# Antibody Contacts on the Helical Face of Plasmid Stabilization Protein

A single arginine stood out at this site, a positive charge on a helical surface otherwise rich in acidic side chains. The target was plasmid stabilization protein from Hyphomicrobiales, and the binder was an antibody Fv, a paired VH and VL. Structures and binding outcomes alike were computed; no laboratory measurement of affinity supports them.

Target sequence: MIVVLTNEAKADLERIGDFIAADNPRRAETFIAELLDRCLRLAEMPQAYPLIPRYEQSGIRRRPYENYLVFYRVTQTRVEILHILNGAQDYESILFPQS

Starting design, VH and VL: VH: EVQLVQSGAEVKKPGASVKVSCKASGYTFTNSTIYWVRQAPGQGLEWIGEIYPKNGNTNFNEKFKSRATLTVDTSTSTAYLELSSLRSEDTAVYYCARSPMKNYWGQGTLVTVSS VL: DIQMTQSPSSLSASVGDRVTITCKASQNIEAAFAWFQQKPGKAPKGLIRSAILLQSGVPSRFSGSGSGTDFTLTISSLQPEDFATYYCQQYSSEEITFGQGTKVEIK

Backbone model:
């Protein structure tokens, strides 16, 4: 089973890296590497982390790491990283925009 | 567009010092580390050290720590490597590079140390 | 410091071949790992950062995989412009280190 990042998740990583790099560029690089390691390890136990409360039918799961949440879903062949967002922001509006 | 433009080739005698410049453009200079790498003829890449332009913090390869000085001039977006007590084995192309996250390399500066 | 052992040291391949280069770190570096391409007489060019993320403008035939200690660069269909030396790098610790390089030659 392979791990794939969406373009949105890659943009999230760039934003996170840029935010940290404003104060500590070396820590930005190591922190992004830590986040990606946790994303890649999801292939080992894809269903280890819970579905989002109140949105269970979406199939989207969240894995915490530090102040961030890795949002992902599992298909038959891969783990798809959808977003990586700060846990304090309104991530439900990003993941589940109102129509 | 990002560019790192280095100073021209240098010929030095053993015991001298060399100072290589690296002028950055096309990005916010203070938001990325600049690291320095050298490559001796026919050899691989060897990391010398790095500098964070915003605060001047440095890390060095222990091999070079006593002879290498890294500085920046943020008003000109320019980084500098000075290597002292040159020996013939310091003959190499010296590169500056932007951090791995948003990686760019300068064109290289050949430094030749010969008697 | 962290040693990066790259293999093979050289290889010969034909246009269209799938090429695989490996790099092993002496300790767990998570995904703090990069791949570079260098053509003769030119500066290195970043290909992959964070083990798996393509640098801007790098063709999709290049891919990186691995985390921890074992890393792989794959070129899915070798092109004439891919004839170069490839270097791996770790940036997990305060001291950055490179592998010794893999020269890819066209048969």
């Amino acid at each position: 089973m392979i791990v794939v990042l969406t373009n949105e998740a890659k943009a999230d990583l760039e934003r996170i890296g840029d935010f940290i790099a404003a104060d500590n560029p070396r820590r930005a690089e190591t922190f992004i590497a830590e986040l990606l390691d946790r994303c890649l390890r999801l292939a080992e136990m894809p269903q280890a982390y819970p579905l989002i409360p109140r949105y269970e039918q979406s199939g989207i799961r969240r894995r915490p790491y530090e102040n961030y949440l890795v949002f992902y879903r599992v298909t038959q062949t891969r783990v798809e990283i959808l977003h990586i967002l700060n846990g304090a922001q309104d991530y439900e509006s990003i993941l589940f925009p109102q129509s | 567009e990002v560019q790192l433009v280095q100073s021209g080739a240098e010929v030095k005698k053993p015991g001298a010092s060399v100072k290589v410049s690296c002028k950055a453009s096309g990005y916010t200079f203070t938001n990325s580390t600049i690291y320095w790498v050298r490559q001796a003829p026919g050899q691989g890449l060897e990391w010398i050290g790095e500098i964070y332009p915003k605060n001047g913090n440095t890390n060095f390869n222990e091999k070079f720590k006593s002879r290498a000085t890294l500085t920046v001039d943020t008003s000109t977006s320019t980084a500098y490597l000075e290597l002292s007590s040159l020996r013939s084995e310091d003959t190499a192309v010296y590169y500056c590079a932007r951090s791995p996250m948003k990686n760019y390399w300068g064109q290289g500066t050949l430094v030749t140390v010969s008697s | 410091d962290i040693q990066m052992t790259q293999s093979p040291s050289s290889l010969s391949a034909s246009v269209g071949d799938r090429v695989t280069i490996t790099c092993k770190a002496s300790q767990n570096i998570e995904a703090a790992f990069a791949w570079f391409q260098q053509k003769p007489g030119k500066a290195p060019k970043g290909l992959i950062r964070s083990a798996i993320l393509l640098q801007s403008g790098v063709p999709s035939r290049f891919s990186g995989s691995g985390s921890g200690t074992d890393f792989t660069l794959t070129i899915s269909s070798l092109q004439p412009e891919d004839f170069a030396t490839y270097y791996c790098q770790q940036y997990s610790s305060e001291e950055i280190t490179f592998g010794q390089g893999t020269k890819v030659e066209i048969k």

Numbering ran sequentially along each chain as shown. The prefixes H: and L: mark the binder's heavy and light chains; residues without a prefix belong to the target.

The arginine was R26. In the starting design it formed a salt bridge with H:E50 and accepted company from the light chain, where L:S93 and L:E94 hydrogen-bonded to it through their backbones. Around it lay the acids D18, D23, E29, E34 and D37. H:K102 paired with D18, and H:K54 with D23. Farther along, L:I52 and L:L53 covered a greasy patch at L36 and L40. Each variant below was compared with the reference, the best design up to that point.

## H:K102->S + L:S50->D

H:K102, in CDR-H3, formed a salt bridge with D18. L:S50, in CDR-L2, made only slight contact with I32 and L36. Here the paired swaps lowered predicted binding by a wide margin, and the starting design stayed the reference. H:S102 reached nothing on the target, L:D50 kept the same slight contacts, and neighboring H:M101 lost A28 and E29. Losing the lysine's charge opposite D18 probably hurt, though the pair of swaps was not separated.

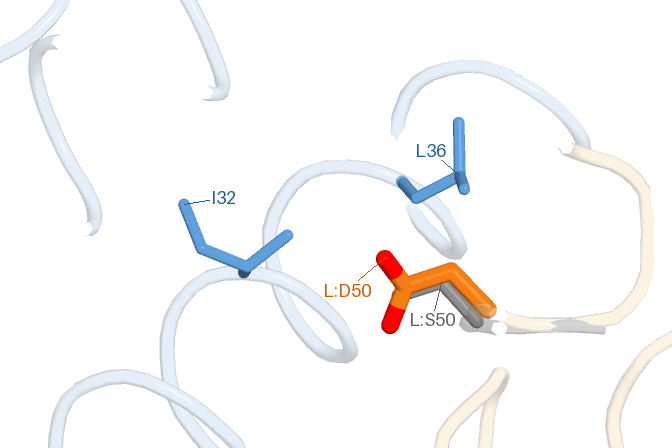
Close-up of L:S50->D with target residues I32 and L36; the old side chain is gray, the new one orange and the target's residues blue. Dashes in these pictures mark polar contacts in a single prediction; the text counts only contacts that most of the models share.

## H:Y52->T + L:S92->T

H:Y52, in CDR-H2, hydrogen-bonded to the backbone of A22 and lay against D23 and P25. L:S92, in CDR-L3, grazed T30. Scoring the two swaps together suggested better binding to the target, and both were carried into a new reference. H:T52 kept only P25, while L:T92 lightly touched R26. Elsewhere, H:T33 gained a hydrogen bond to E29, and L:Y91 lost its packing there. The smaller residue at H:52 may have let the surrounding loops settle better, but the contacts do not prove it.

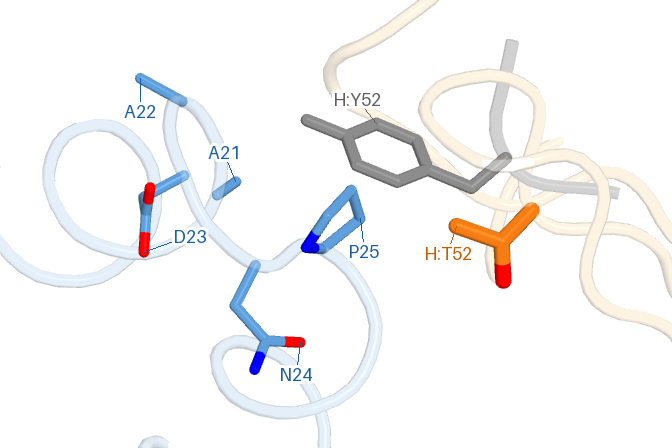
Close-up of H:Y52->T with target residues A21, A22, D23, N24 and P25.

## H:K54->R + L:E30->F

In the new reference, H:K54 hydrogen-bonded to the backbone of A22 and rested on D23. L:E30, in CDR-L1, paired with R38 but sat close to the like charges of E34 and D37. With both swaps tried, binding held steady, per model, and the reference was kept. H:R54 retained the A22 hydrogen bond but not the D23 contact. L:F30 lay against A33, E34 and D37. Relief from the acidic crowding may have offset the lost salt bridge to R38.

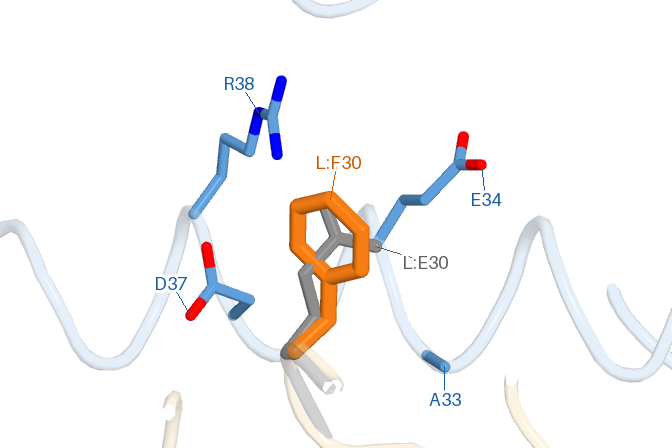
Close-up of L:E30->F with target residues A33, E34, D37 and R38.

## H:S32->Y + L:L53->S

H:S32, in CDR-H1, brushed P25. L:L53, in CDR-L2, packed against K10. The takeaway for this pair was that predicted binding deteriorated badly, so neither swap was kept. H:Y32 still only brushed P25, while L:S53 lost K10 and met L36 slightly. Nearby light-chain contacts with E34, L36 and L40 also disappeared. Serine was probably too small and polar to replace leucine's cover, although H:S32->Y may have contributed.

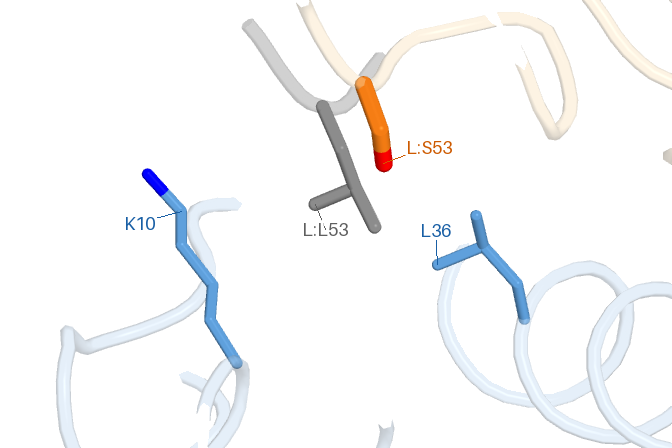
Close-up of L:L53->S with target residues K10 and L36.

## H:N31->D + L:L53->H

H:N31, in CDR-H1, rested on A21, and L:L53 again covered K10. On the model's evidence, this variant may well bind the target less tightly than the reference, which stayed in place. H:D31 made only slight contacts with A21, A22 and P25. L:H53 still packed against K10, so keeping that one contact was not enough. The new acid at H:31 found no positively charged partner, which may explain part of the loss.

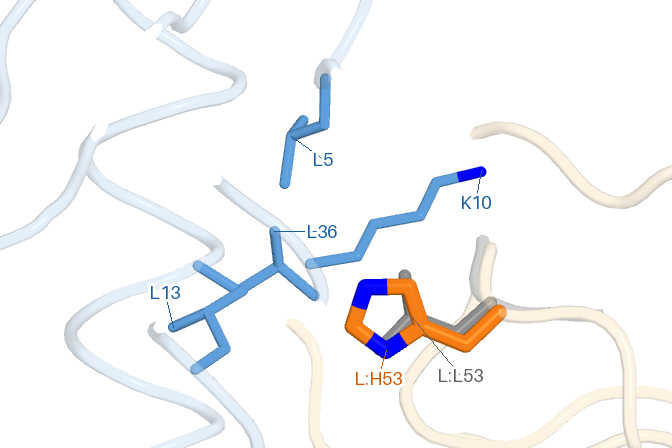
Close-up of L:L53->H with target residues L5, K10, L13 and L36.

## H:S32->A + L:Y91->D

H:S32 brushed P25, while L:Y91, in CDR-L3, lightly touched R26 and E29. Here the swaps lowered predicted binding by a large amount, and the reference stood. H:A32 changed little locally. L:D91 formed a salt bridge with R26 but also sat near the like charge of E29. The hydrogen bond from H:T33 to E29 vanished, as did the contacts of H:M101 with A28 and E29. Repulsion from E29 may have outweighed the new charge pair.

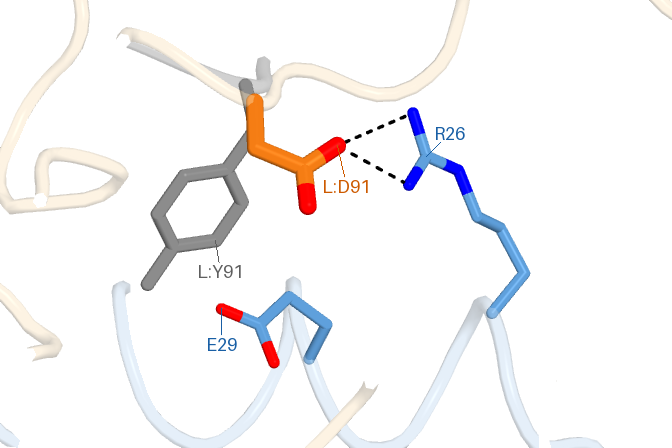
Close-up of L:Y91->D with target residues R26 and E29.

## H:K54->G + H:S99->G

H:K54 held the backbone of A22 and lay on D23; H:S99, in CDR-H3, hydrogen-bonded to E29. Scoring this double swap suggested essentially unchanged binding to the target, and the reference was retained. H:G54 made no lasting contact and H:G99 only a slight one with E29. H:P100 and L:Y91 both moved onto E29, which may have made up for the lost side chains.

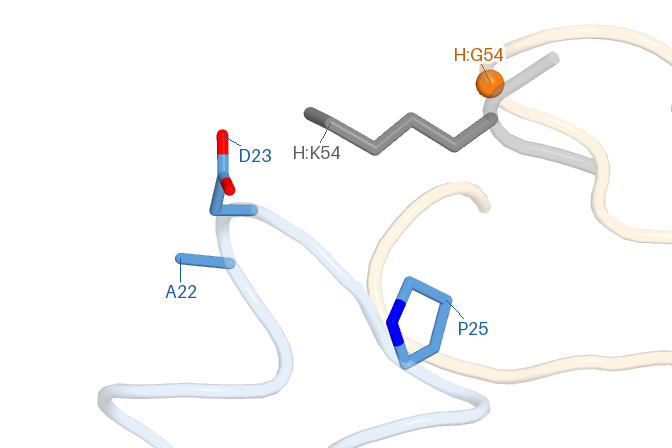
Close-up of H:K54->G with target residues A22, D23 and P25.

## H:N31->S + L:A32->L

H:N31 rested on A21, and L:A32, in CDR-L1, lightly met A33. With these two swaps tried, binding dropped, per model, and they were set aside. H:S31 touched A21 and P25 only slightly. L:L32 packed against T30 and A33, and H:Y35 gained a hydrogen bond to E29, yet L:E30 lost E34 and L:A31 lost L36. More contact at one position did not mean a better design; the larger leucine may have disturbed its neighbors.

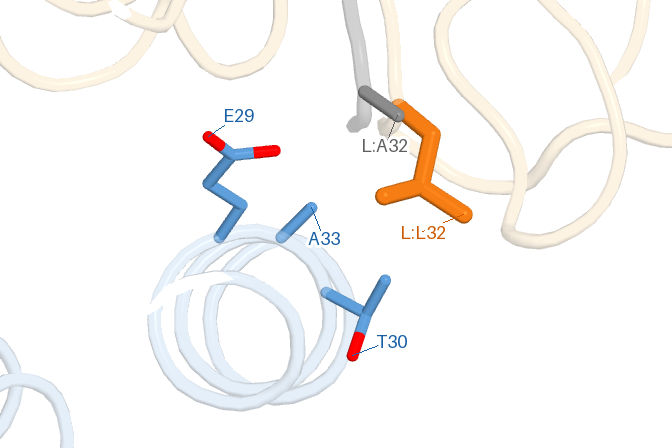
Close-up of L:A32->L with target residues E29, T30 and A33.

## L:R49->K + L:S93->T

L:R49, a framework residue, formed a salt bridge with E14. L:S93, in CDR-L3, lightly touched R26. The takeaway for this pair was that predicted binding held steady, and the reference did not change. L:K49 kept the salt bridge with E14, and L:T93 hydrogen-bonded to R26 through its backbone. Both swaps preserved the character of the old side chain, positive in one case and small and polar in the other, which probably explains the tolerance.

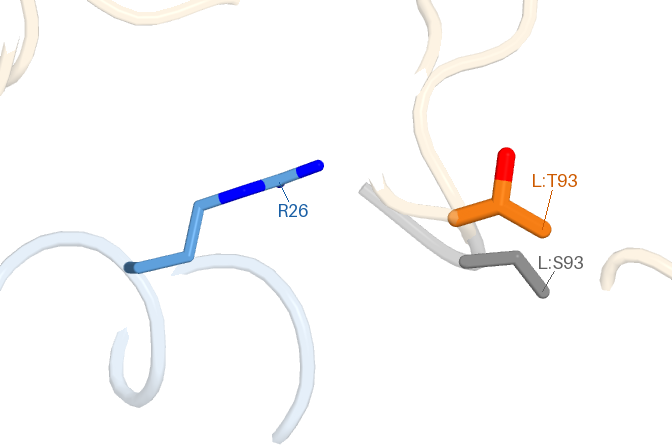
Close-up of L:S93->T with target residue R26.

## H:T30->F + H:S32->I

Both residues sat in CDR-H1. H:T30 lightly touched A21 and P25, and H:S32 brushed P25. By prediction, this variant may well bind the target less tightly than the reference, so the swaps were dropped. Neither H:F30 nor H:I32 made a lasting contact. H:T33 lost its hydrogen bond to E29, and H:K102 lost its salt bridge with E14. Two greasy side chains without partners on the target probably offered little in return.

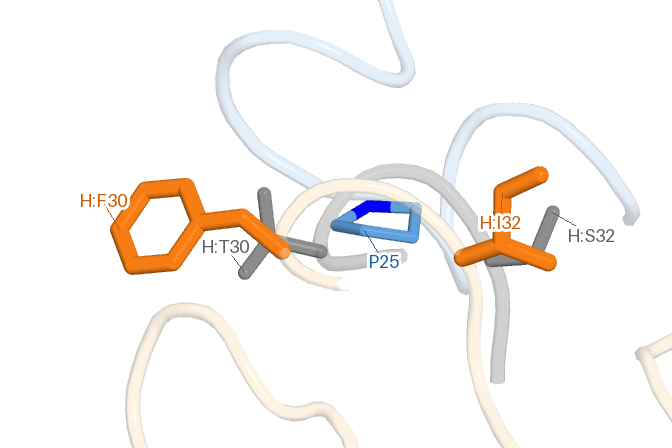
Close-up of H:T30->F + H:S32->I with target residue P25.

## L:Y91->L + L:E94->F

Both residues sat in CDR-L3. L:Y91 lightly touched R26 and E29, and L:E94 lightly touched R26. Here the two swaps lowered predicted binding sharply, leaving the reference as it was. L:L91 actually packed more fully against R26 and E29, while L:F94 made only slight contact with R26. The variant gave up an aromatic ring with a polar hydroxyl and an acid beside an arginine, and either loss could have mattered.

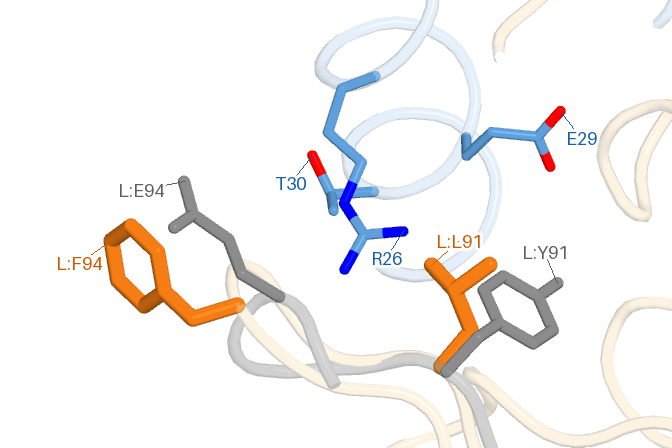
Close-up of L:Y91->L + L:E94->F with target residues R26, E29 and T30.

## H:P100->M + L:L53->D

H:P100, in CDR-H3, lightly touched E29, and L:L53 covered K10. Scoring the pair suggested much poorer binding to the target, and the reference was unchanged. H:M100 packed against E29 and hydrogen-bonded to it through its backbone. L:D53 kept only slight contacts with K10 and L36, with no salt bridge to the lysine. A charged side chain beside L36 was probably a poor substitute for leucine, though the methionine may also have played a part.

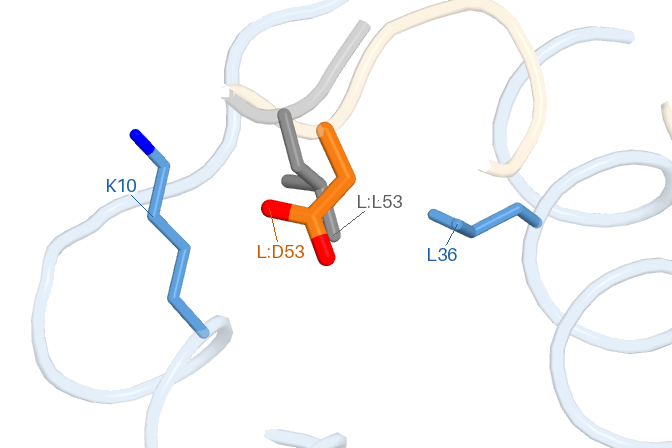
Close-up of L:L53->D with target residues K10 and L36.

## H:T33->G + H:P100->N

H:T33, in CDR-H1, hydrogen-bonded to E29, and H:P100 lightly touched the same residue. With both swaps tried, binding held steady, per model, and the reference was kept. H:G33 had only slight contact with P25, but H:N100 hydrogen-bonded to E29 through its backbone. One hydrogen bond to E29 had in effect replaced another, which may be why little changed.

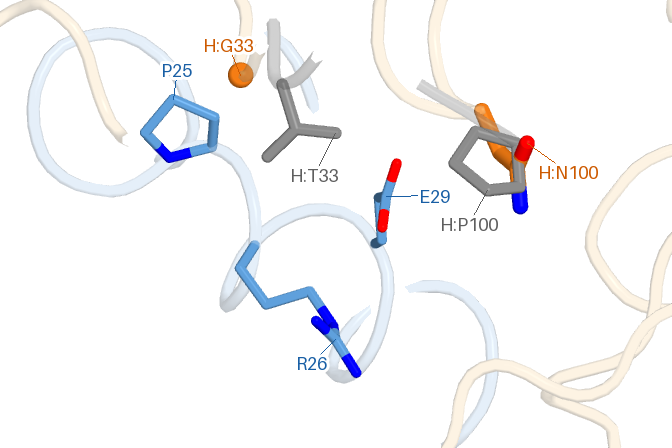
Close-up of H:T33->G + H:P100->N with target residues P25, R26 and E29.

## H:P100->K + L:I52->L

H:P100 lightly touched E29, while L:I52, in CDR-L2, packed against L36 and L40. The takeaway for this pair was a large predicted deterioration in binding, and neither swap was kept. H:K100 formed a salt bridge with D18 and a backbone hydrogen bond to E29. L:L52 kept L40 but lost L36, and H:M101 lost A28 and E29. The new charge pair apparently did not repay the lost hydrophobic contacts.

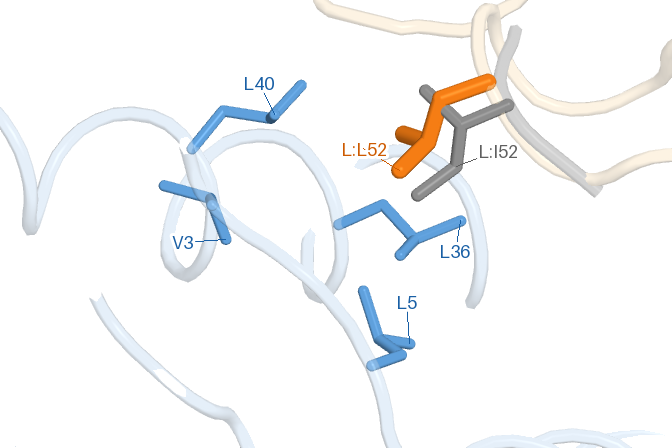
Close-up of L:I52->L with target residues V3, L5, L36 and L40.

## H:K102->R + L:T92->K

H:K102 formed salt bridges with E14 and D18, and L:T92 lightly touched R26. According to the model, this variant may well bind the target as tightly as the reference, which remained in place. H:R102 paired with E29 instead, despite lying near the like charge of R26, and L:K92 formed a salt bridge with E34. H:M101 lost A28 and E29. The two positive side chains probably held their ground by finding other acids.

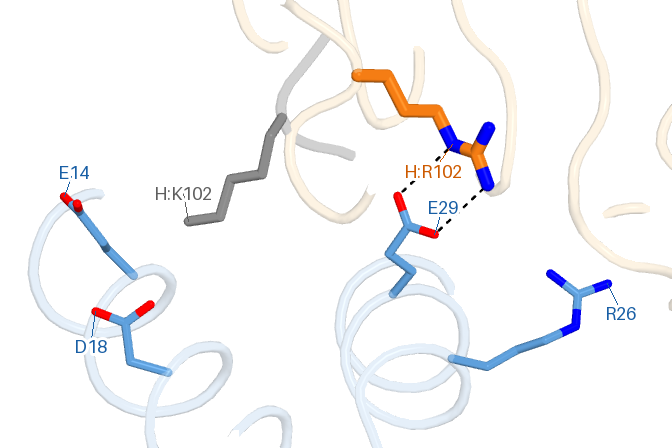
Close-up of H:K102->R with target residues E14, D18, R26 and E29.

## H:E50->R + L:T92->S

H:E50, in CDR-H2, formed a salt bridge with R26, and L:T92 lightly touched the same arginine. Here the two swaps raised predicted binding, and both were carried into a new reference. H:R50 now sat near the like charge of R26, while L:S92 hydrogen-bonded to R26 through its backbone. H:T33 reached P25, and L:Y91 packed against E29. These added contacts may have helped, but the listed contacts do not explain why losing a salt bridge was tolerated.

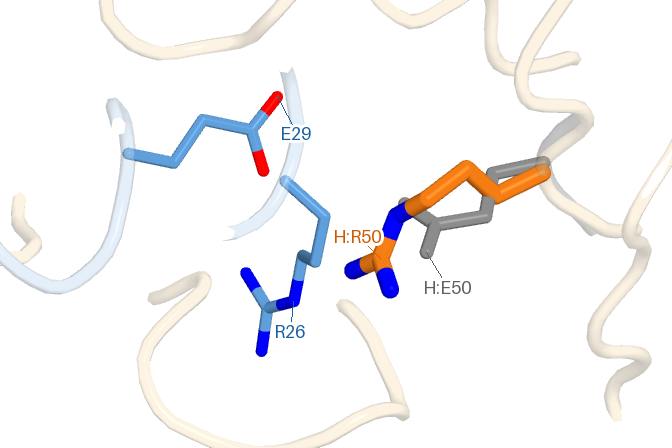
Close-up of H:E50->R with target residues R26 and E29.

## H:R50->D + H:M101->V

In the updated reference, H:R50 lay near R26, and H:M101, in CDR-H3, packed against A28, E29 and I32. Scoring this pair suggested far poorer binding to the target, so the reference stayed. H:D50 restored a salt bridge with R26, but H:V101 kept only E29. L:R49 also lost its salt bridge with E14. Valine's smaller side chain probably covered less of the helix, though the acid at H:50 could share the blame.

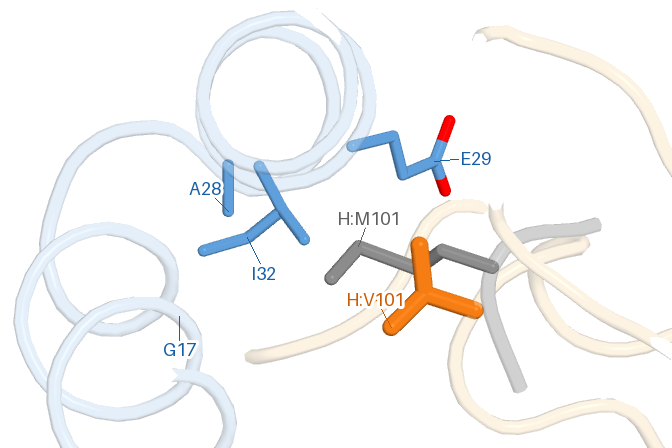
Close-up of H:M101->V with target residues G17, A28, E29 and I32.

## H:N31->Y + H:K54->G

H:N31 packed against A21, while H:K54 hydrogen-bonded to the backbone of A22 and lay on D23 and P25. With the two swaps tried, binding held steady, per model, and the reference was retained. H:Y31 covered both A21 and A22, whereas H:G54 made no lasting contact. The larger aromatic side chain may have compensated for the missing lysine.

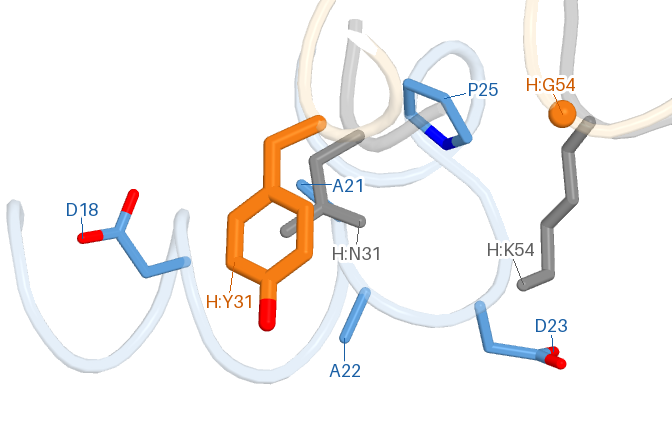
Close-up of H:N31->Y + H:K54->G with target residues D18, A21, A22, D23 and P25.

## The final design

The best design overall was the reference set by H:E50->R + L:T92->S. Because L:92 had returned to serine, it differed from the start only by H:E50->R and H:Y52->T. It was predicted to bind far better than the start, through a confidently modeled interface.

Final design, VH and VL: VH: EVQLVQSGAEVKKPGASVKVSCKASGYTFTNSTIYWVRQAPGQGLEWIGRITPKNGNTNFNEKFKSRATLTVDTSTSTAYLELSSLRSEDTAVYYCARSPMKNYWGQGTLVTVSS VL: DIQMTQSPSSLSASVGDRVTITCKASQNIEAAFAWFQQKPGKAPKGLIRSAILLQSGVPSRFSGSGSGTDFTLTISSLQPEDFATYYCQQYSSEEITFGQGTKVEIK

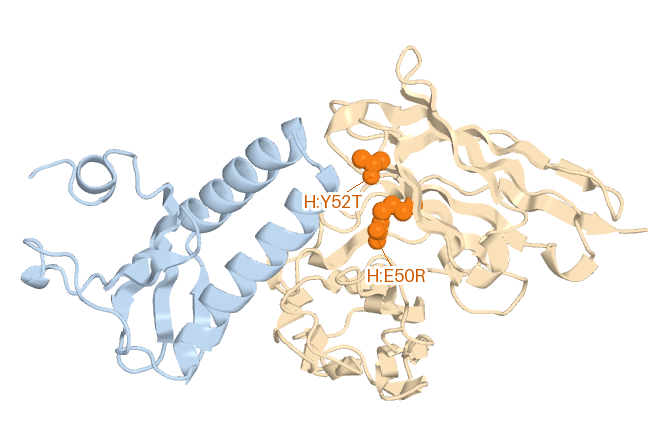
The whole final complex, with the target in pale blue, the binder in pale orange and the side chains that differ from the start shown as orange spheres.

## What this target wants from a binder

The predictions favored a hydrophobic light-chain patch. Leucine at L:53 served best against K10 and L36: serine, histidine and aspartate all appeared in weaker variants. Isoleucine at L:52 covered L36 and L40, and even leucine there came with a large loss. Each of these swaps had a companion, so the evidence is consistent rather than conclusive.

In CDR-H3, a positive charge at H:102 suited the acids E14, D18 and E29. Arginine held level there, while serine accompanied a large loss. Methionine at H:101 suited A28, E29 and I32, and the shorter valine coincided with another. At L:91, tyrosine was favored over both aspartate and leucine near R26 and E29.

In CDR-H2, the best design carried a small threonine at H:52 and an arginine at H:50. Acids at H:50 ranked lower despite pairing with R26, so a salt bridge alone was a poor guide. Neither effect was isolated.

Other positions looked forgiving. H:54 accepted arginine or glycine, and L:49 kept its role as lysine. Changes at H:32 never accompanied a gain, so its serine is best left alone. The predictions advise against polar or charged replacements in the L36 and L40 patch, and against adding bulk or charge merely to gain a contact.